Researcher: The target is a lipocalin family protein from Porphyromonas: MVGQWIQTWSTNDYEIGKDEWKPTPEKAKYSYIFRADGNWKVTVEVEGIGSSRSSGTYQFDGKKLTIVNGGTVGIKGTFEVEPLWDNDNELLEIKLKGIDSKIGYIFLKL

The starting binder is a nanobody: DVQLVESGGGLVQPGGSLRLSCAASGFTSSILYHSWFRQAPGKEREFIGAISVINGNLYYAVSEKGRFTISRDNSKNTLYLQMNSLRPEDTAVYYCAALLLIRDGGIIEWNWYWGQGTLVTVSS

Computed backbone of the complex, before any changes:
Amino acid sequence: MVGQWIQTWSTNDYEIGKDEWKPTPEKAKYSYIFRADGNWKVTVEVEGIGSSRSSGTYQFDGKKLTIVNGGTVGIKGTFEVEPLWDNDNELLEIKLKGIDSKIGYIFLKL
Amino acid sequence: DVQLVESGGGLVQPGGSLRLSCAASGFTSSILYHSWFRQAPGKEREFIGAISVINGNLYYAVSEKGRFTISRDNSKNTLYLQMNSLRPEDTAVYYCAALLLIRDGGIIEWNWYWGQGTLVTVSS
């Protein structure tokens, strides 16, 4: 998980057989930084409005990501992490599937 | 920069089919996602689906497996949208879009680039 990621896609109705993905809104850019010390932060930049930030702690065991969010923007809760892409181009893509929610995200490592 | 050119729109009867194309040129090696959107009169732009250029994974806003199918010819940098069983509600301008990621000296930029659109009219 350590590194910088952007959120590219999301869904609010993640169910088997009904994957309804939406791109992150064009005017809003979500970027995440996950640190080796177990801290993370998100910056959300909204064109024409400004930026918002949240931070907190995380745990990742290779399959499950648990996010404690101390602010009002960004992800929170527990997710199953599915690798979508990992290759020689140094781009990694993952799917975050909410365990206790129907919320899903696609993150792309920078 | 990238240029995106849609083609294949037109007038079609309800129940008919169309295949849209989107040819990409320019900085095509920076394309991460190649996507279709549409905008009906008086409505917000609606996501249809996308393909990851790098790994081929498909992302759909709605399950359109019975009617709409996205595919890409990587050798031609061309995205396709096959539309079957068309209905008057599918009348819209169909836009091709690409998400590009550019790395320049530790500065990372990502932006959507848009085509001009192609009109699809479904009417008897």

How does it sit?

Modeller: All structures and binding effects here are computed predictions, not measurements. Numbering each chain sequentially, the binder's CDR1 and CDR2 loops cover the target's strands around Trp9 and Glu93. CDR3 reaches target Ile6, Lys29 and Leu110, while the framework meets the target loop carrying Trp21.

Researcher: Take L32D, Y33M and L99Y. Binder Leu32 touches target Leu108, Tyr33 engages target Thr8, Trp9 and Glu93, and Leu99 grazes target Thr8. Is this candidate a gain or a loss?

Modeller: Seemingly a large loss, with no reliable pose predicted. Losing Tyr33's hydrogen bonds may contribute, but no substitution is isolated.

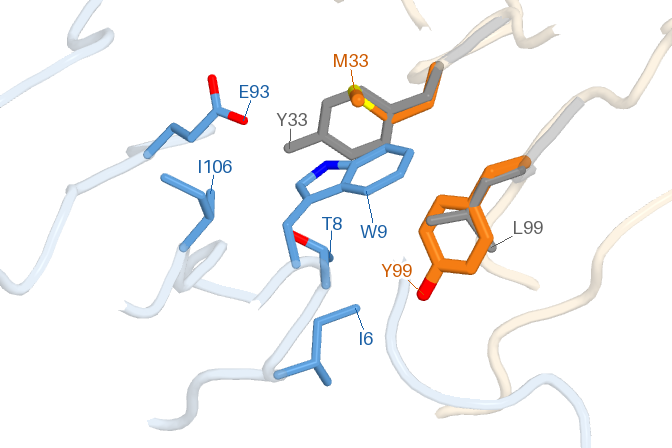
Y33M and L99Y overlaid on the earlier pose near target Thr8 and Glu93, with old side chains gray, new ones orange and target residues blue. Throughout, dashed lines are the polar contacts of just the one model drawn; the text counts only contacts that most of the models share.

Researcher: Binder Leu32 rests on target Leu108, and Arg103 brushes target Leu110. Does L32I with R103Y compromise recognition?

Modeller: No, predicted recognition is about the same. Both new side chains only skim those partners, suggesting little depends on them here.

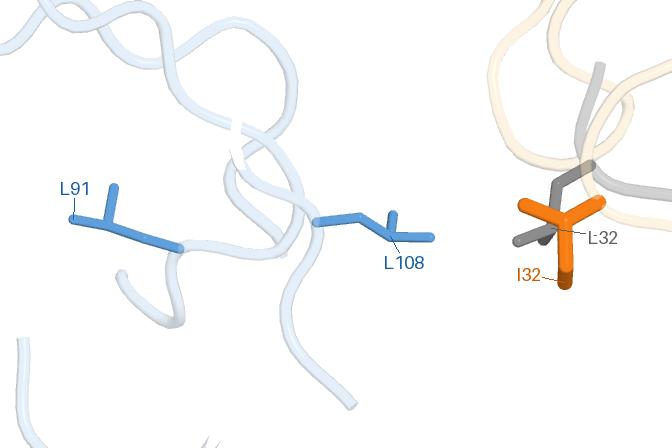
L32I beside target Leu91 and Leu108.

Researcher: Binder Arg103 brushes target Leu110, Asn111 hydrogen-bonds to target Lys29, and Trp112 lies against target Trp9. True or false: combining R103Y, N111E and W112V strengthens binding.

Modeller: False; predicted binding gets far weaker, without a settled pose. R103Y was tolerated before, so suspicion falls on the other two.

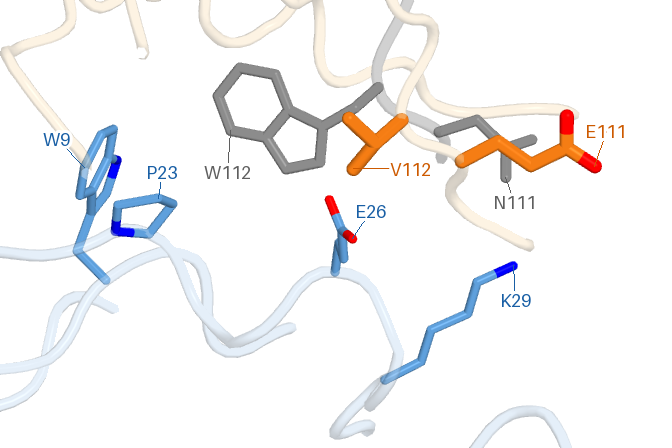
W112V and N111E near target Trp9 and Lys29.

Researcher: Binder Asn57 grazes target Leu84 and Glu93, as Arg103 does target Leu110. How do N57F and R103K alter recognition?

Modeller: Predicted recognition is essentially unchanged. Neither replacement holds a steady contact, and there was probably little to lose.

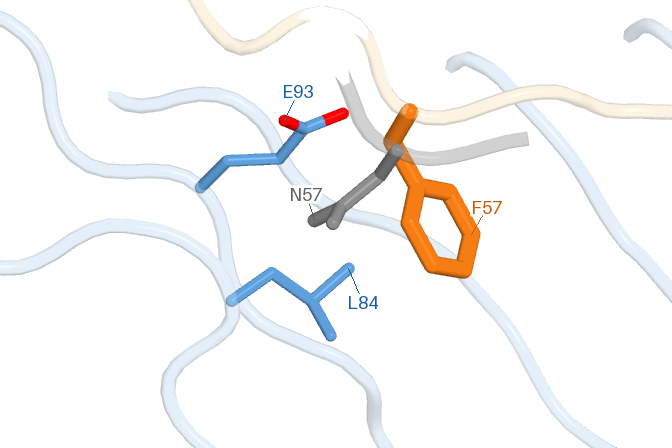
N57F near target Leu84 and Glu93.

Researcher: Binder Trp110 covers target Ile6, Lys29 and Ser31, with a backbone hydrogen bond to that lysine. True or false: W110D would outperform the current lead.

Modeller: False, it is predicted to underperform badly, with no dependable pose. A small, charged aspartate presumably cannot replace the broad ring's packing, even near a lysine.

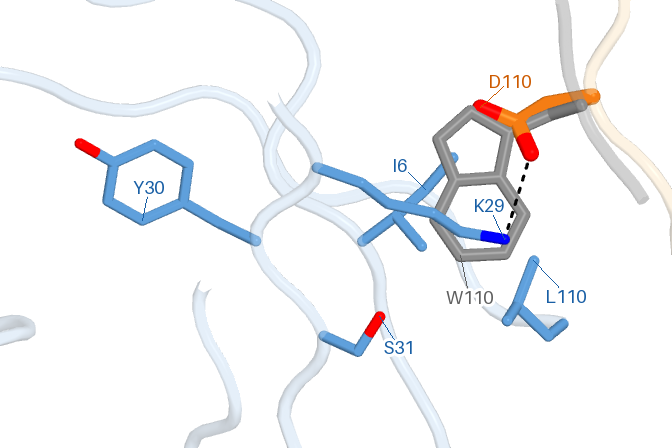
W110D near target Ile6, Lys29 and Ser31.

Researcher: Binder Tyr33 hydrogen-bonds to target Thr8 and Glu93, Ile108 touches target Leu110, and Asn111 bonds to target Lys29. Are Y33D, I108G and N111D together a gain or a loss?

Modeller: A large predicted loss, leaving the pose uncertain. Aspartate may repel target Glu93, and glycine removes a hydrophobic side chain, but their shares are unknown.

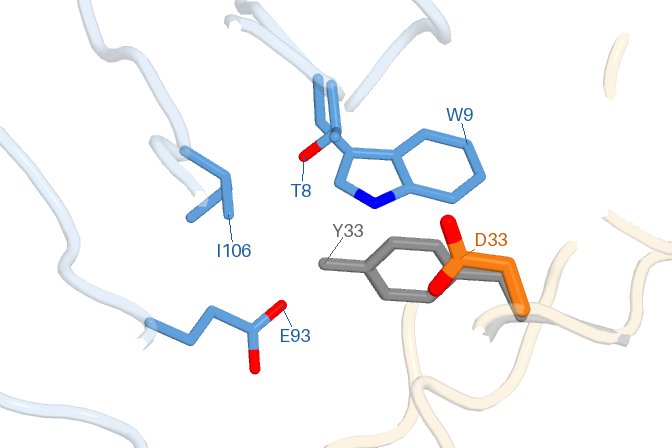
Y33D overlaid on the earlier pose near target Thr8, Trp9 and Glu93.

Researcher: Binder Ser35 skims target Trp9, and Asn57 skims target Leu84 and Glu93. Binder Tyr59 nestles against target Trp9, Trp21 and Ile106 and hydrogen-bonds to Glu93. Do S35W, N57H and Y59T compromise recognition?

Modeller: Yes, predicted recognition is compromised, and no clear pose emerges. Losing the tyrosine ring or crowding in a tryptophan could be responsible.

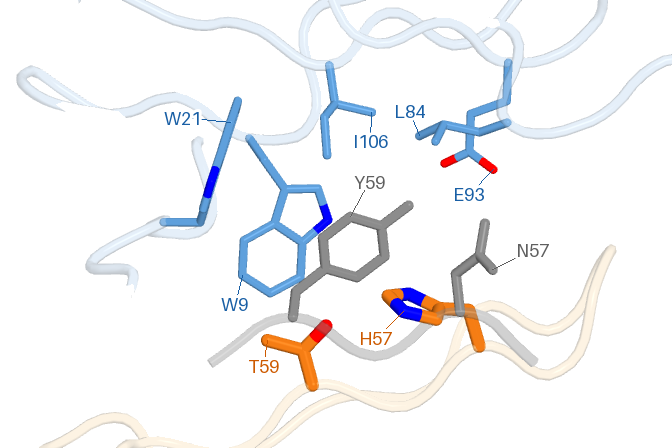
Y59T and N57H near target Trp9, Trp21 and Leu84.

Researcher: True or false: L32I alone, at the contact with target Leu108, strengthens binding.

Modeller: False; computed binding is essentially unchanged. Isoleucine touches that leucine more lightly, apparently at little cost. The start remains the current lead.

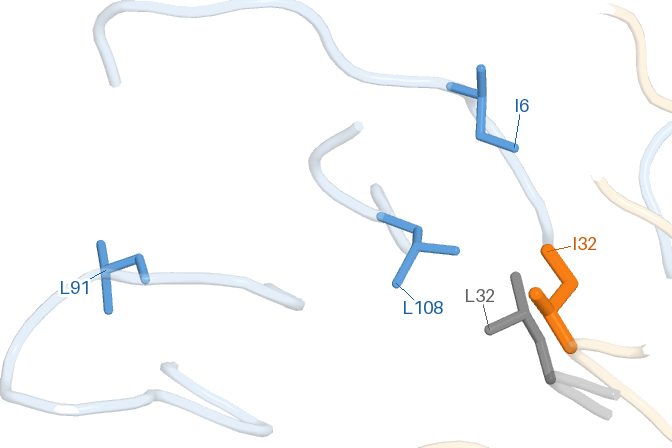
L32I near target Ile6, Leu91 and Leu108.

Researcher: Binder Ile54 leans on target Trp85, while Asn57 hardly reaches target Leu84 and Glu93. How do I54K and N57Y alter recognition?

Modeller: Predicted recognition improves, making this the current lead. Lys54 meets target Asp86 and Leu91 and pairs backbones with target Asn87, while Tyr57 rests on target Leu84. Binder Ser52 also gains a hydrogen bond to target Glu93. Together the substitutions seem to engage this patch more fully.

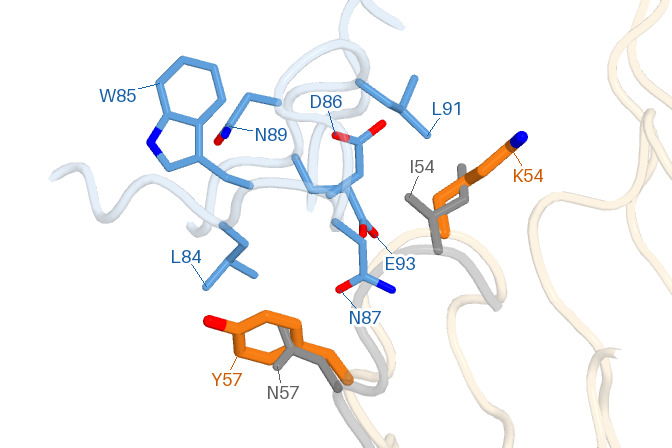
I54K and N57Y near target Leu84, Trp85, Asp86 and Asn87.

Researcher: Binder Tyr59 contacts target Trp9, Trp21, Glu93 and Ile106, and Trp112 contacts target Trp9 and Glu26. True or false: Y59T with W112V would outperform the current lead.

Modeller: False, it is expected to fall far behind, with no trustworthy pose. Two small side chains probably leave target Trp9 poorly covered.

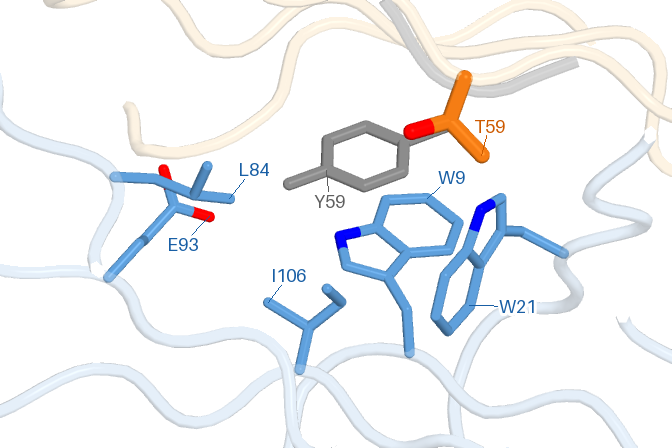
Y59T overlaid on the earlier pose near target Trp9, Trp21 and Ile106.

Researcher: Binder Tyr57 sits against target Leu84, and Leu101 against target Leu110. In your view, is Y57F with L101I a gain or a loss?

Modeller: A loss, by prediction. Ile101 keeps its partner, but Phe57 has no lasting contact, and binder Ser52 loses its bond to target Glu93. That suggests the missing hydroxyl matters, without proving it.

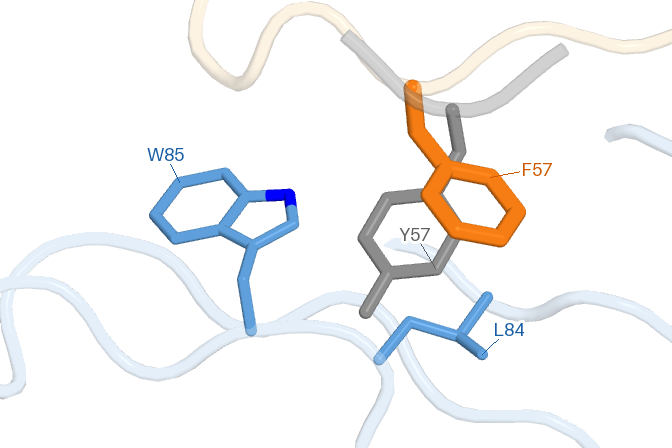
Y57F near target Leu84 and Trp85.

Researcher: Binder Leu32 still touches target Leu108. Does L32I compromise recognition in the current lead?

Modeller: No, predicted recognition improves, and the substitution is kept. Ile32 rests on the same leucine, and binder Tyr60 regains a backbone hydrogen bond with target Trp21. The swap was neutral earlier, so context seems to matter; its own contacts hardly explain the gain.

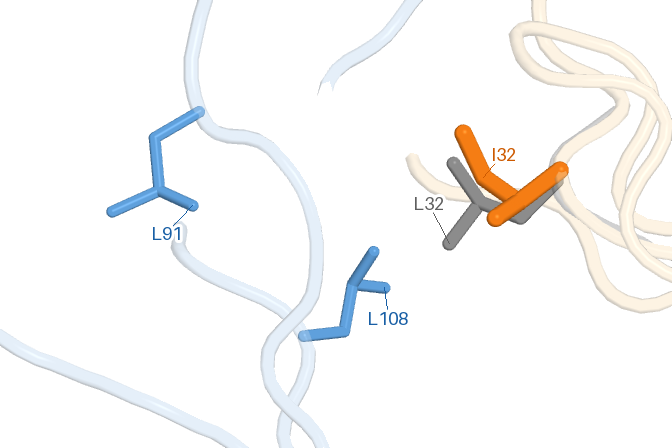
L32I with target Leu91 and Leu108.

Researcher: Binder Ser52 bonds to target Glu93, Leu99 grazes target Thr8, and Arg103 brushes target Leu110. True or false: combining S52N, L99F and R103K strengthens binding.

Modeller: True, modelled binding improves, and all three carry forward. Asn52 keeps the hydrogen bond, Phe99 lies against target Ile6 and Thr8, and Lys103 settles onto target Leu110. The larger ring plausibly fills spare room, though the credit belongs to the set.

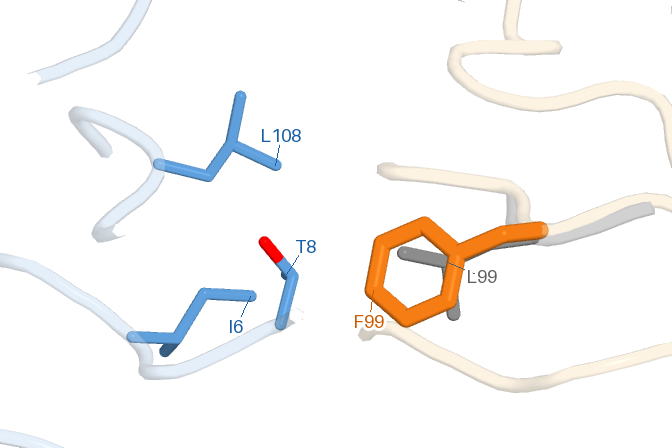
L99F near target Ile6, Thr8 and Leu108.

Researcher: Binder Asn52 bonds to target Glu93, and Trp110 spans target Ile6, Lys29, Ser31 and Leu110. How do N52S and W110Y alter recognition?

Modeller: Predicted recognition is about unchanged, so the current lead stays. Ser52 keeps the bond, and Tyr110 still covers target Ile6, Lys29 and Leu110, although hydrogen bonds to that lysine go. Another aromatic ring apparently suffices.

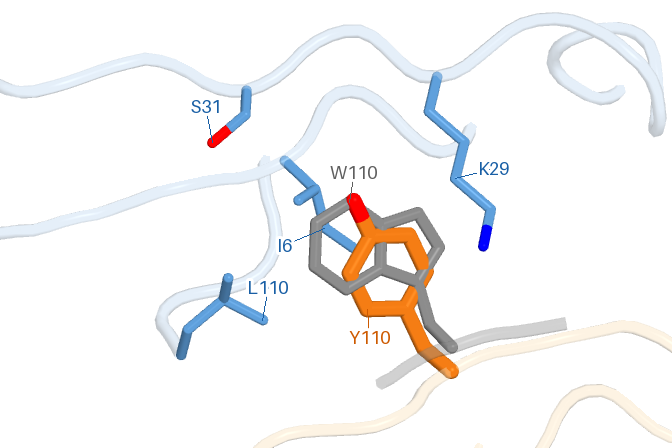
W110Y near target Ile6, Lys29 and Leu110.

Researcher: Binder Lys54 makes backbone hydrogen bonds with target Asn87 and touches target Leu92, while Trp110 covers the patch around target Ile6. True or false: K54T with W110Q would outperform the current lead.

Modeller: False, it would greatly underperform, as modelled. Thr54 retains a backbone bond to target Asn87. Gln110 touches target Lys29 and bonds to target Ala28's backbone, but abandons the other packing. Binder Trp112 also leaves target Trp9. Losing the ring is a likely cause, though K54T may contribute.

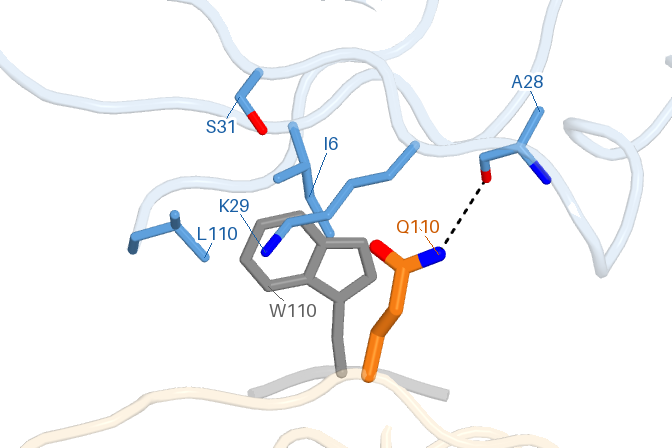
W110Q near target Ile6, Ala28 and Lys29.

Researcher: Binder Tyr33 both presses against and hydrogen-bonds to target Thr8, Trp9 and Glu93. Is Y33N a gain or a loss?

Modeller: Seemingly a loss in predicted binding. Asn33 keeps only the packing with target Trp9, probably being too short to reach the hydrogen-bonding partners.

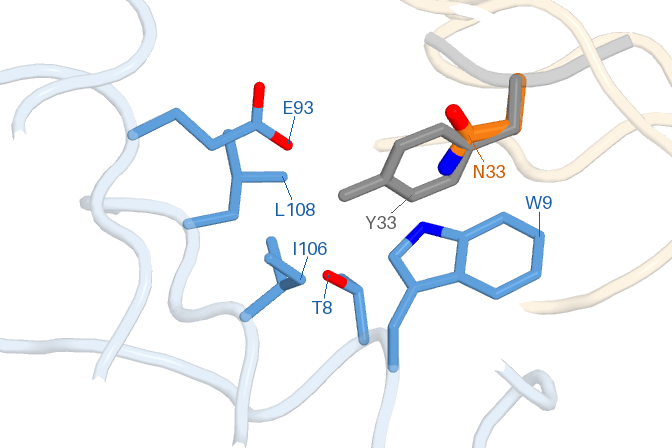
Y33N near target Thr8, Trp9 and Glu93.

Researcher: Binder Asn52 hydrogen-bonds to target Glu93, and Tyr57 now to target Lys95. Do N52R and Y57D compromise recognition?

Modeller: Yes, computed recognition suffers. Arg52 forms a salt bridge with target Glu93 and touches target Leu92, but Asp57 merely grazes target Leu84. The new charge pair apparently cannot offset the lost tyrosine, or arginine's bulk carries its own cost.

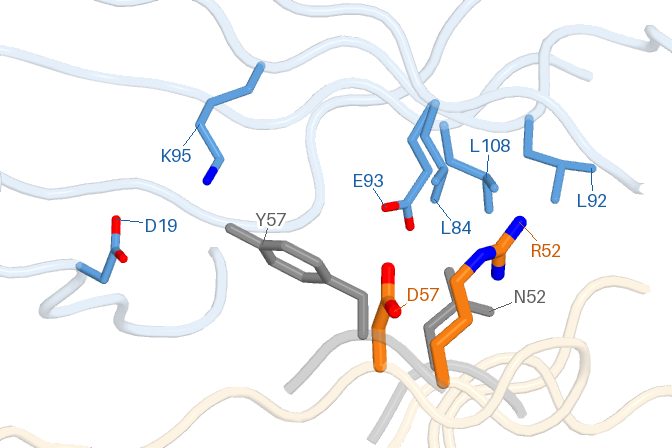
N52R and Y57D near target Leu84, Glu93 and Lys95.

Researcher: Which candidate ranks highest overall?

Modeller: The one carrying L32I, S52N, I54K, N57Y, L99F and R103K, predicted to bind far better than the start, with a confidently modelled interface: DVQLVESGGGLVQPGGSLRLSCAASGFTSSIIYHSWFRQAPGKEREFIGAINVKNGYLYYAVSEKGRFTISRDNSKNTLYLQMNSLRPEDTAVYYCAAFLLIKDGGIIEWNWYWGQGTLVTVSS

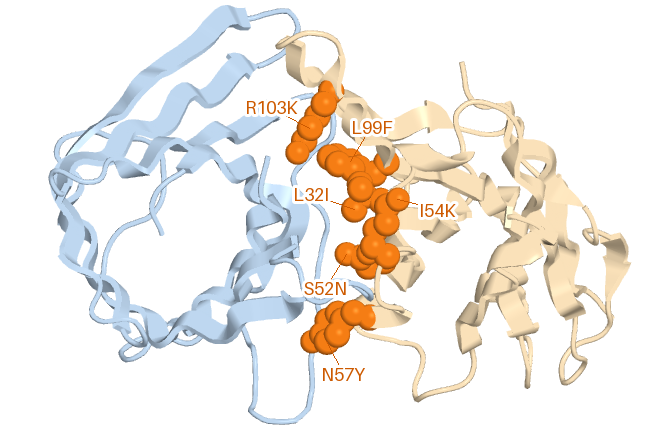
The whole final complex, with the target pale blue, the binder pale orange and side chains differing from the start as orange spheres.

Researcher: What does this target want from a binder?

Modeller: The predictions favor aromatic cover over its strands. The clearest cases are binder Tyr33, whose ring and hydroxyl suit target Thr8, Trp9 and Glu93, and tryptophan or tyrosine at binder position 110, over target Ile6 and Lys29. Binder Tyr59 and Trp112 also appear important around target Trp9, though they change only in combinations. The framework holds the target's Trp21 loop through binder Phe37, Phe47 and Tyr60, none of them varied.

Around that core, the predictions favor a small hydrogen-bonding residue at binder position 52, Lys54 paired with Tyr57, Ile32 in that setting, and Phe99 alongside Asn52 and Lys103. They argue against trading the central rings for smaller or acidic side chains, and against assuming that a new salt bridge repays lost contacts.